Antibody recognition of the sulfur carrier protein ThiS

A small protein surface that mixes greasy side chains with charges and exposed backbone poses a problem of bookkeeping: a partner must cover the hydrophobic groups while repaying any polar group it takes out of water. The site studied here, on the sulfur carrier protein ThiS from Eubacteriales, was such a surface, formed from strands, loops and a short stretch of helix. The binder was an antibody Fv. All structures and outcomes below were computed, not measured, and experiments might show different effects on binding.

Target sequence: MFVNGVLHTLEEPVSLKSFLEREGYNLTKIATEMDGQIVSKSLYENTIIYDSTQLEVVSFVGGG

Starting Fv: VH: EVQLVQSGAEVKKPGESLKISCRGSGYTFDVNIIGWVRQMPGKGLEWMGIINVNDEAGRYSPSFQGQVTISADKSINTAYLQWSSLKASDTAMYYCARLPVLSPNPELRRPYWGQGTLVTVSS VL: DIQMTQSPSSLSASVGDRVTITCRASQSIYNFLNWYQQKPGKTPKLLIYAADNLESGVPSRFSGSGSGTDFTLTISSLQPEDFATYYCQQTKSMVTSSFGQGTKVEIK

Here is the predicted structure of the unmutated complex.
Amino acid sequence: MFVNGVLHTLEEPVSLKSFLEREGYNLTKIATEMDGQIVSKSLYENTIIYDSTQLEVVSFVGGG
Amino acid sequence: EVQLVQSGAEVKKPGESLKISCRGSGYTFDVNIIGWVRQMPGKGLEWMGIINVNDEAGRYSPSFQGQVTISADKSINTAYLQWSSLKASDTAMYYCARLPVLSPNPELRRPYWGQGTLVTVSS
Amino acid sequence: DIQMTQSPSSLSASVGDRVTITCRASQSIYNFLNWYQQKPGKTPKLLIYAADNLESGVPSRFSGSGSGTDFTLTISSLQPEDFATYYCQQTKSMVTSSFGQGTKVEIK
């Protein structure tokens, strides 16, 4: 799978929430685009990602 | 019904400040990304940057970093585009667009565009 | 920064013609590409998303294809209401999204 254009090997399907937490993202301060679509945070727990998945993760951090 | 309503047309002089708005209605949820698009007279569409209204923090395309300020007021679901000192080259149509989000609500899975705000900067 | 190059910049065609517009990305954008139609004085209208998915309410004569760096919008049989300017947009990065320069389709 790809995260922000960088190859990641995903050995087994996991929830999007578990993946993002494992990668250290602050889920309250990000937006995630999965395979060309921005995903609502309400769907993170029930969305399963695969090694074929392409993610773009954008952090929104106020104050500079 | 999902709508984006932009503030009215502006006629300004060089050196003046300006803040234009894009107010969303008919939806609420945890991700609300508004993008700003410039179109100079007779020219194409240019992506300026985005803001997640819920976080009130903007992110910029490199060519627009430092040229304009993108901000928001989440209490009124409104995004802003502002200039501290307008130039004649800022004359353009400015659109806001809500980016589509994969959501249980199918109406949120498509983009919505504001009607545009024409900004004219001339002596 | 991902540059999008559209071809041609303009074309003249007749009603009923098959029209093909191409868009090339400076690096792979996978399938993160949208096609928009814009008529003078109007807000851009989404036609195709994720390279080849037809937006709801868009006529089936519009189709998209491609992946990676090379993408095509096809209008199988041009209609009078299709005379407009068409833009591709890469959405690989929502922050640094970019449009092609546009293709103006004019009546011959």
């Amino acid at each position: 799978m790809f995260v922000n254009g960088v190859l990641h090997t995903l050995e087994e399907p996991v929830s999007l929430k578990s993946f993002l937490e494992r990668e250290g993202y602050n889920l309250t301060k990000i937006a995630t685009e999965m395979d060309g679509q921005i995903v609502s945070k309400s769907l993170y727990e029930n969305t399963i990602i695969y090694d074929s998945t392409q993610l773009e993760v954008v952090s929104f951090v106020g104050g500079g | 019904e999902v709508q984006l309503v932009q503030s009215g047309a502006e006629v300004k002089k060089p050196g003046e400040s300006l803040k234009i708005s894009c107010r969303g209605s008919g939806y609420t949820f945890d991700v609300n990304i508004i993008g700003w698009v410039r179109q100079m007279p007779g020219k194409g569409l240019e992506w300026m940057g985005i803001i997640n209204v819920n976080d009130e923090a903007g992110r910029y395309s490199p060519s627009f970093q430092g040229q304009v300020t993108i901000s928001a007021d989440k209490s009124i679901n409104t995004a802003y585009l502002q200039w501290s000192s307008l130039k004649a080259s800022d004359t353009a149509m400015y659109y806001c667009a809500r980016l589509p989000v994969l959501s249980p609500n199918p109406e949120l899975r498509r983009p919505y565009w504001g009607q545009g705000t024409l900004v004219t900067v001339s002596s | 920064d991902i540059q999008m190059t559209q071809s041609p910049s303009s074309l003249s065609a007749s009603v009923g013609d098959r029209v093909t517009i191409t868009c090339r990305a400076s690096q792979s954008i996978y399938n993160f590409l949208n096609w928009y139609q814009q008529k003078p004085g109007k807000t851009p209208k989404l036609l195709i998303y994720a390279a080849d998915n037809l937006e709801s309410g868009v006529p089936s004569r519009f189709s998209g294809s491609g992946s990676g760096t090379d993408f095509t919008l096809t209008i199988s049989s041009l209609q009078p209401e299709d005379f407009a300017t068409y833009y591709c947009q890469q959405t690989k990065s929502m922050v640094t999204s970019s449009f092609g320069q546009g293709t103006k389709v004019e009546i011959k």

Numbering runs sequentially along each chain and follows no antibody scheme. Antibody residues are marked heavy or light, and unmarked residues belong to the target. Each mutant was made from, and compared with, the current lead, which at first was the starting Fv.

The first mutant combined heavy D30→E, L99→V and V101→T. In CDR-H1, heavy D30 had hydrogen-bonded to S40 and the backbone of K41 and S42. In CDR-H3, heavy L99 had touched I38, and heavy V101 had covered I38, V39 and S40. The mutant scored below the lead and was dropped. No reliable complex was predicted, but shortening one hydrophobic side chain and making another polar may have loosened the cover over I38.

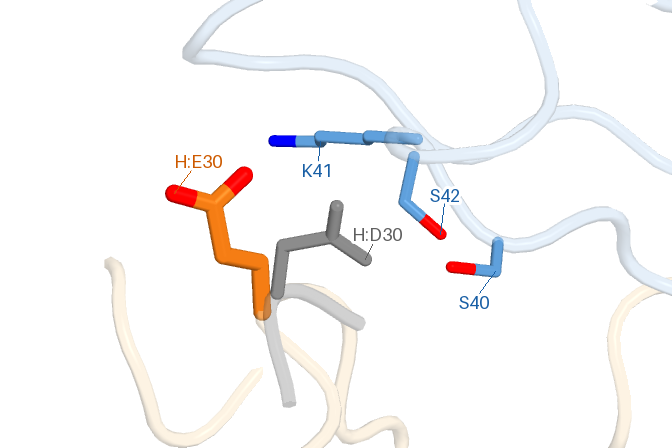
Heavy D30→E overlaid on the earlier pose near S40, K41 and S42, with the old side chain gray, the new one orange and target residues blue. Only one of the repeated predictions is pictured each time, with dashes for its possible hydrogen bonds; the text goes by what most predictions agree on, which may be fewer bonds.

Next came heavy D55→E, L99→T and L102→I. Heavy D55 had formed a salt bridge with K29 and touched F60, heavy L99 had met I38, and heavy L102 had paired its backbone with I38 and S40. This set was expected to hurt and was discarded. Its placement was uncertain, though a small polar threonine seemed a poor partner for I38.

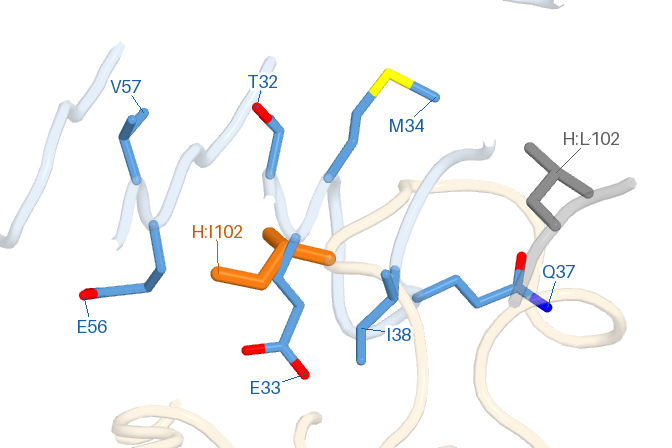
Heavy L102→I overlaid on the earlier pose near Q37 and I38.

Heavy D30→N, at the residue bonded to the S40–S42 stretch, was paired with light T91→I, at one that only grazed E33. Binding was predicted to be weaker, and the lead stood. Without a dependable model, the cost of removing a charge could not be separated from that of placing a hydrocarbon near E33.

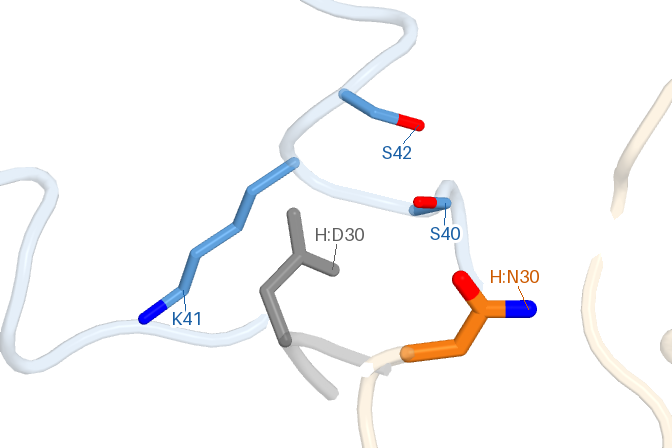
Heavy D30→N overlaid on the earlier pose beside S40, K41 and S42.

Heavy N52→G and P104→T altered residues that had rested against F60 and L43, respectively. The pair was inferior by the score and was not kept. The binding geometry was unresolved, but glycine offered F60 no side chain, and losing proline may have made CDR-H3 more flexible.

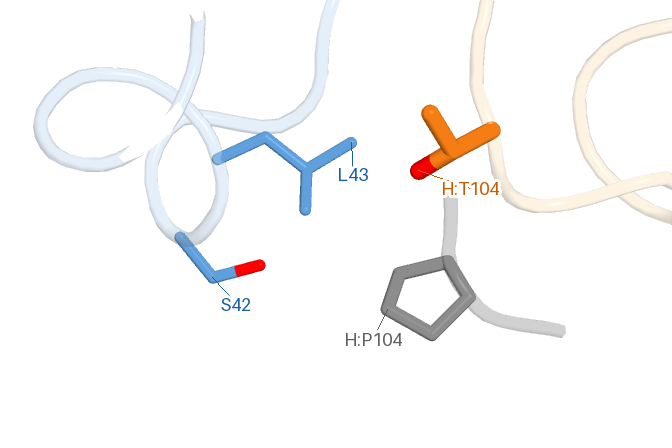
Heavy P104→T overlaid on the earlier pose near S42 and L43.

Heavy I33→K was tried with heavy L99→I. Both original residues had touched I38, and heavy I33 had also reached F60. The mutant was expected to be a weaker binder and was set aside. It could not be placed reliably, although a charge between two hydrophobic groups would plausibly be costly to strip of water.

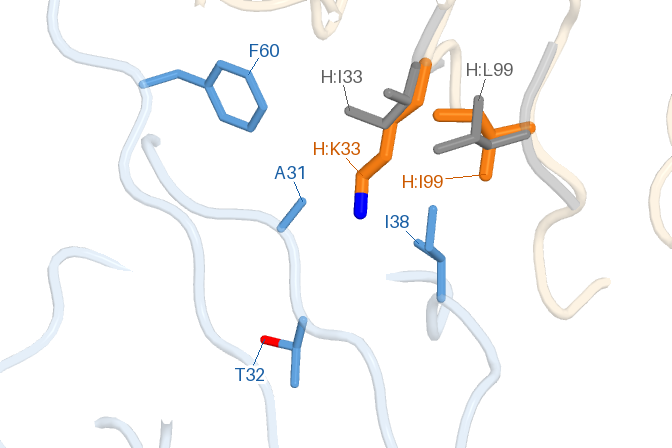
Heavy I33→K and L99→I overlaid on the earlier pose near I38 and F60.

Heavy V31→D replaced a valine that had leaned against K41, while heavy P111→V changed a residue with no lasting target contact. This mutant scored above the lead and replaced it. Heavy D31 hydrogen-bonded to S40 and the K41 backbone, taking over bonds that heavy D30 gave up. A short carboxylate suits hydroxyl and backbone NH donors at the start of a helix, and this position may have presented it better. An indirect effect of heavy V111 remained possible.

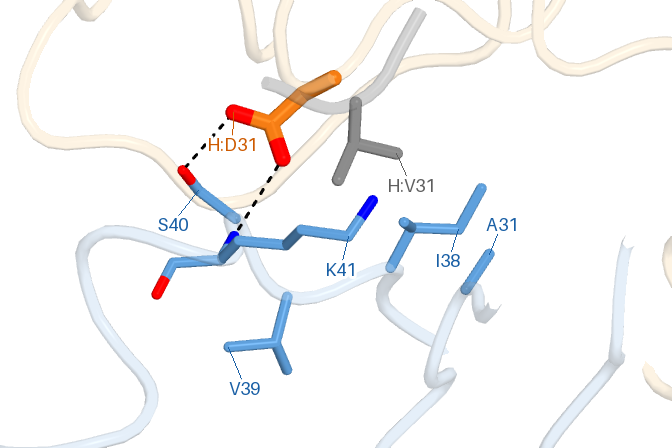
Heavy V31→D beside V39, S40 and K41.

Heavy D31→Q then changed that new partner of S40 and K41, together with light T91→L at the fringe of E33. These substitutions were expected to hurt, so the current lead stayed. No trustworthy pose emerged, but the longer, neutral glutamine may have fitted the donors less well.

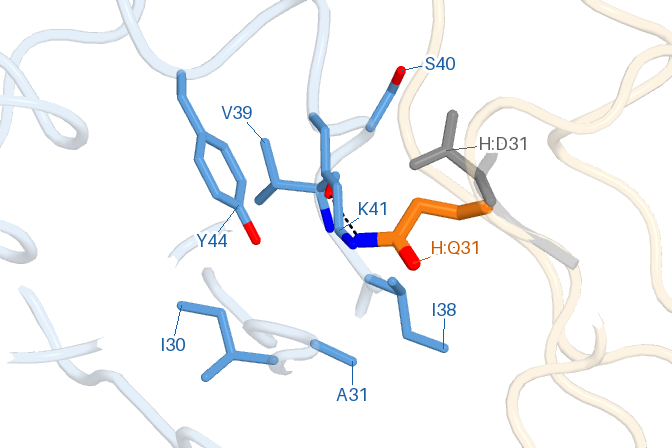
Heavy D31→Q near S40, K41 and Y44.

Another mutant carried heavy R59→H, heavy L102→N and light T91→H. Heavy R59 had lain against F60 and bonded to the S59 backbone, heavy L102 had made backbone bonds to I38 and S40, and light T91 had brushed E33. It scored far below the lead and was rejected. Its contacts could not be established, though histidine may have been too short to reach S59.

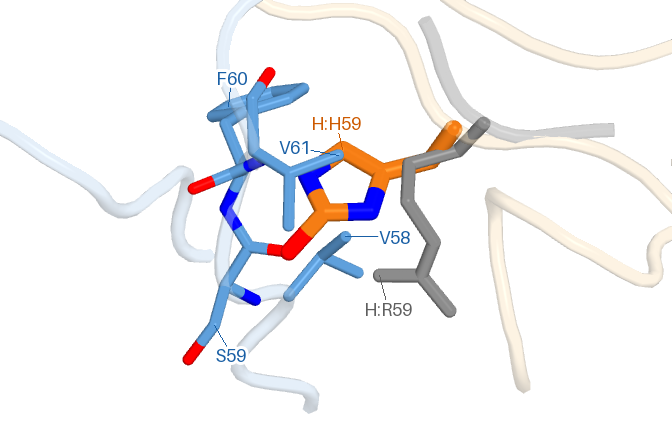
Heavy R59→H near V58, S59 and F60.

Heavy V101→F and P104→F put aromatic rings in place of residues that had touched I38 and S40, and L43, respectively. The mutant was predicted to bind much more weakly and was abandoned. Crowding around the neighboring backbone pairing was a reasonable suspicion, but there was no reliable complex in which to check it.

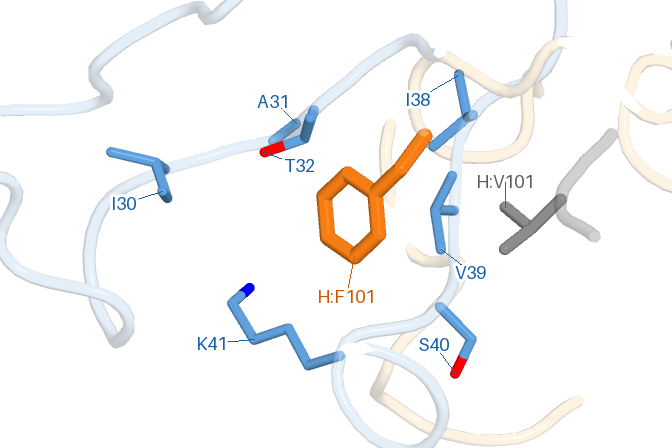
Heavy V101→F overlaid on the earlier pose near I38, V39 and S40.

In CDR-H2, heavy N52→L was combined with heavy R59→K. Both old residues had touched F60, and the arginine had also bonded to the S59 backbone. The result was superior by the score and became the current lead. Heavy L52 met F60, while heavy K59 preserved the arginine's contacts and added V58. Leucine probably matched the phenyl ring better than an amide had, and lysine supplied a hydrocarbon stem with a donor at its tip. Either could have driven the gain.

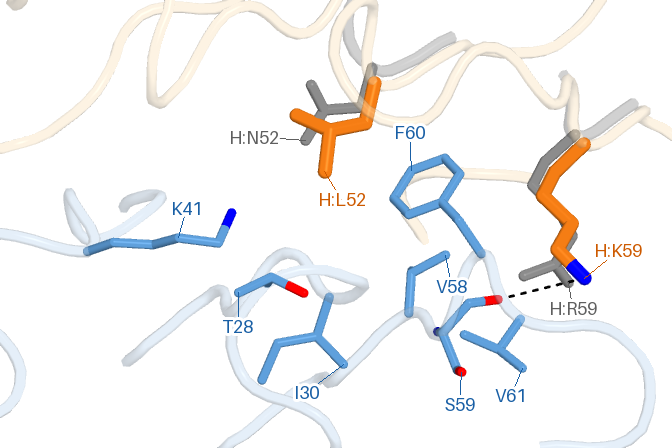
Heavy R59→K and N52→L around V58, S59 and F60.

Light N31→R and the framework substitution light Y49→L involved residues with no persistent hold on the target. The mutant scored about level with the lead and was not adopted. Light R31 stayed out of contact and light L49 merely brushed Q37, consistent with both lying at the margin.

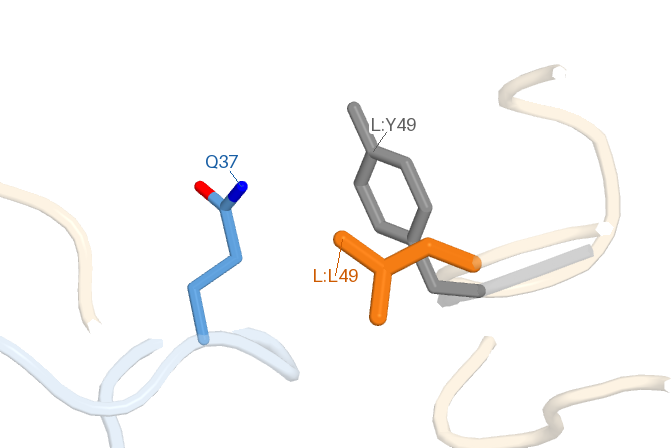
Light Y49→L near Q37.

Heavy A57→R and light V95→P changed an alanine that had skimmed F60 and a valine that had touched V58. They were expected to hurt considerably, and neither was retained. The pose was uncertain. Arginine may have been too bulky beside F60, or proline may have distorted CDR-L3.

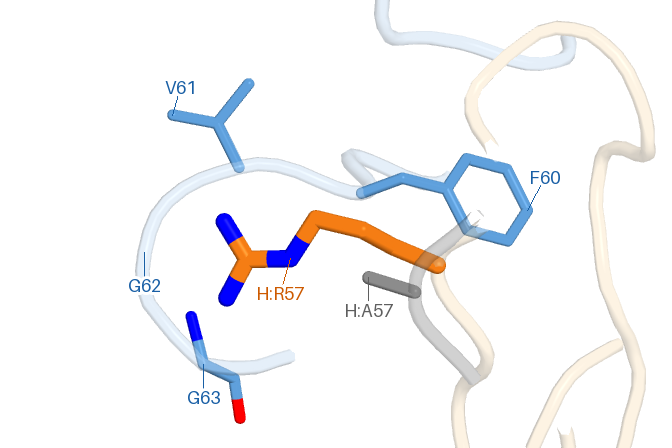
Heavy A57→R near F60, V61 and G62.

Heavy D55→L removed the aspartate that had been salt-bridged to K29, and light F32→L replaced a ring lying against D35 and G36. The mutant was predicted to bind more tightly and took over as lead. Heavy L55 touched both K29 and F60, whereas light L32 kept only G36. An exposed salt bridge often earns little, because water solvates both charges well, so extending the hydrophobic cover of F60 may have been worth more. The share due to light L32 was unknown.

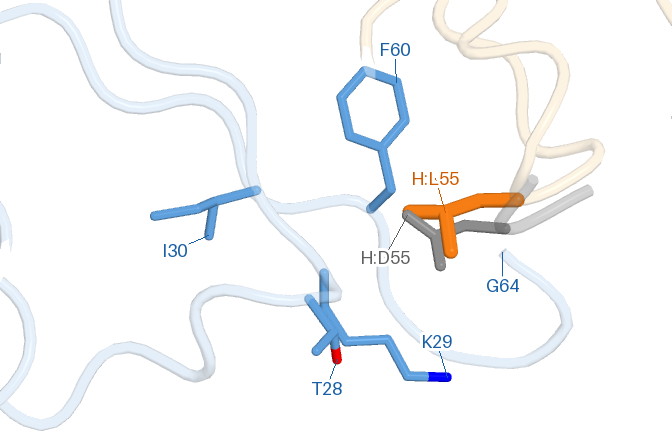
Heavy D55→L near T28, K29 and F60.

Heavy A57→I was joined by light Y30→M and M94→K. Heavy A57 had touched F60, light Y30 had hydrogen-bonded to Q54, and light M94 had lain across A31, E33, I38 and V58. This mutant was far inferior by the score and went no further. Heavy I57 still met F60, but light M30 lost the hydrogen bond. Light K94 gained a salt bridge to E33 and a bond to the G36 backbone, yet left A31 and V58, and light V95 also lost V58. The new polar bonds apparently could not repay these losses.

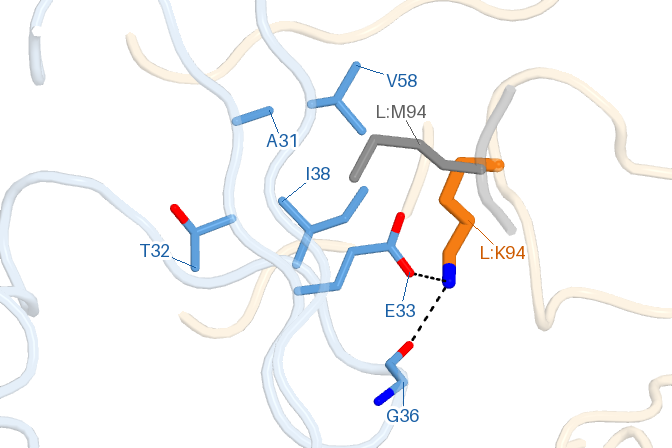
Light M94→K among A31, E33, G36, I38 and V58.

Heavy N105→D, heavy L108→Y and light T96→S all fell at CDR3 positions lacking stable target contacts. The mutant was expected to be a stronger binder, and all three were carried forward. The new residues made no lasting contacts either, so the interface did not explain the gain. An effect on loop shape was one possibility.

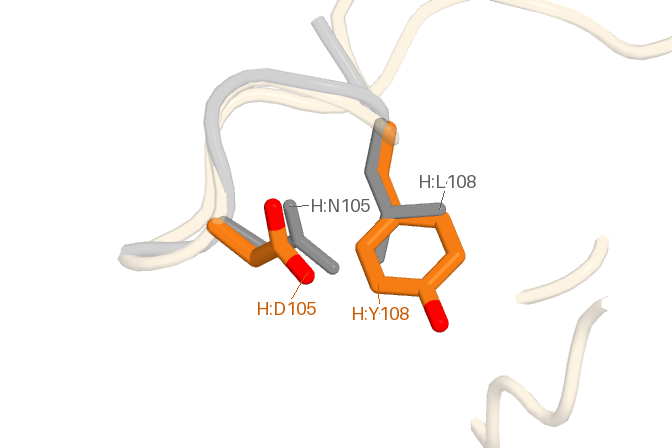
Heavy N105→D and L108→Y, with no target residue near enough to be drawn.

Heavy E56→K changed a residue clear of the target, and heavy L102→F changed one that had touched L43 while pairing its backbone with I38 and S40. Predicted binding was much weaker, and the lead was unchanged. Heavy F102 added Q37 and V39 but lost the backbone bond to S40, suggesting that the ring had shifted the loop. Heavy K56 made no contact, although its reversed charge could also have mattered.

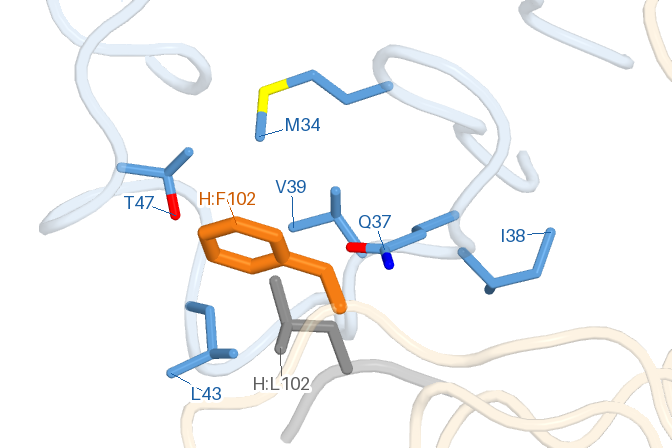
Heavy L102→F near Q37, I38, V39 and L43.

Light S93→N and M94→R altered neighbors in CDR-L3. The serine had grazed E33, and the methionine had spanned A31, E33, I38 and V58, with a backbone hydrogen bond to E33. The mutant scored well below the lead and was dropped. Light N93 made no stable contact, and light R94 formed a salt bridge with E33 while losing A31, V58 and the backbone bond. As with lysine, a charge seemed a poor exchange for methionine's hydrophobic fit.

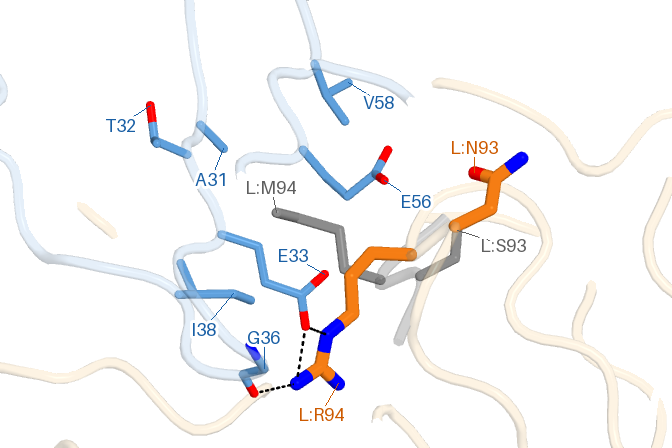
Light M94→R and S93→N near A31, E33, I38 and V58.

Heavy D31→V, L99→P and L102→I were also tested together. Heavy D31 had bonded to S40 and K41, by now including a salt bridge, heavy L99 had touched I38, and heavy L102 had held its backbone pairing and L43. The set was expected to hurt greatly and was not kept. Heavy V31 moved to A31 and I38, and heavy D30 resumed its former bonds. Heavy P99 still touched I38, while heavy I102 kept the pairing but traded L43 for Q37 and V39. Heavy L55 lost F60 and light Y30 lost its bond to Q54, suggesting a shift across the whole interface.

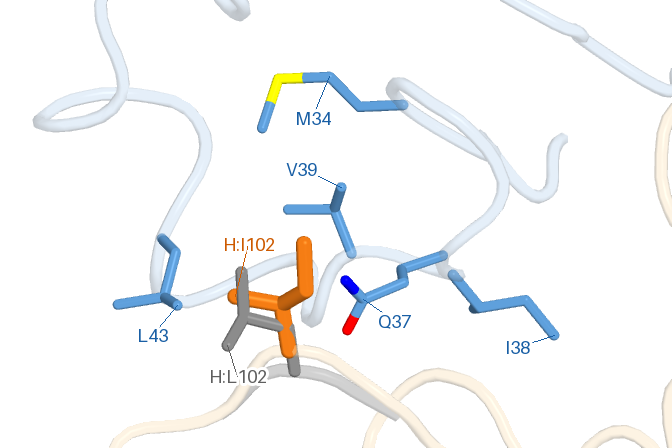
Heavy L102→I near Q37, V39 and L43.

The best design was therefore the lead carrying heavy V31→D, N52→L, D55→L, R59→K, N105→D, L108→Y and P111→V, with light F32→L and T96→S. It scored far above the starting Fv, and its interface was predicted with confidence.

Final Fv: VH: EVQLVQSGAEVKKPGESLKISCRGSGYTFDDNIIGWVRQMPGKGLEWMGIILVNLEAGKYSPSFQGQVTISADKSINTAYLQWSSLKASDTAMYYCARLPVLSPDPEYRRVYWGQGTLVTVSS VL: DIQMTQSPSSLSASVGDRVTITCRASQSIYNLLNWYQQKPGKTPKLLIYAADNLESGVPSRFSGSGSGTDFTLTISSLQPEDFATYYCQQTKSMVSSSFGQGTKVEIK

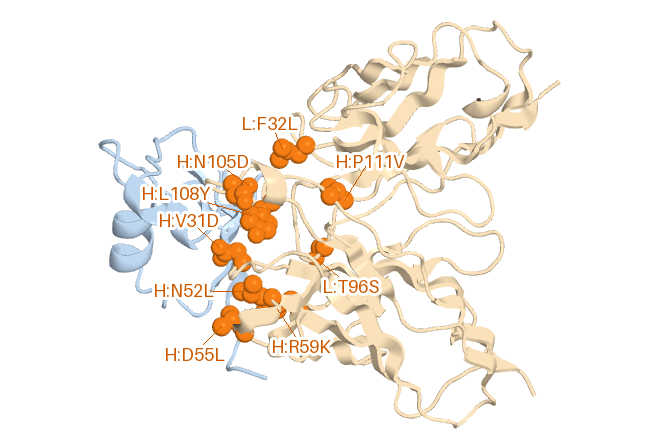
The final complex, with the target pale blue, the antibody pale orange and side chains that differ from the start as orange spheres.

Because substitutions always came in groups, preferences at single positions remained inferences. The predictions favored aliphatic cover for the target's hydrophobic groups: heavy I33, L99 and V101 over I38, heavy L52, L55 and a small A57 around F60, heavy L102 and P104 against L43, and light M94 and V95 at V58. They favored precise polar partners alongside, namely a short acid at heavy 31 for S40 and K41, a long donor at heavy 59 for the S59 backbone, a tyrosine at light 30 for Q54, and backbone pairing of heavy 102 with I38 and S40. They disfavored aromatic bulk at heavy 101, 102 and 104, polar side chains at heavy 33, 99 and 101, larger residues at heavy 57, and a positive charge at light 94. Salt bridges to K29 or E33 appeared not to be worth the loss of hydrophobic contact.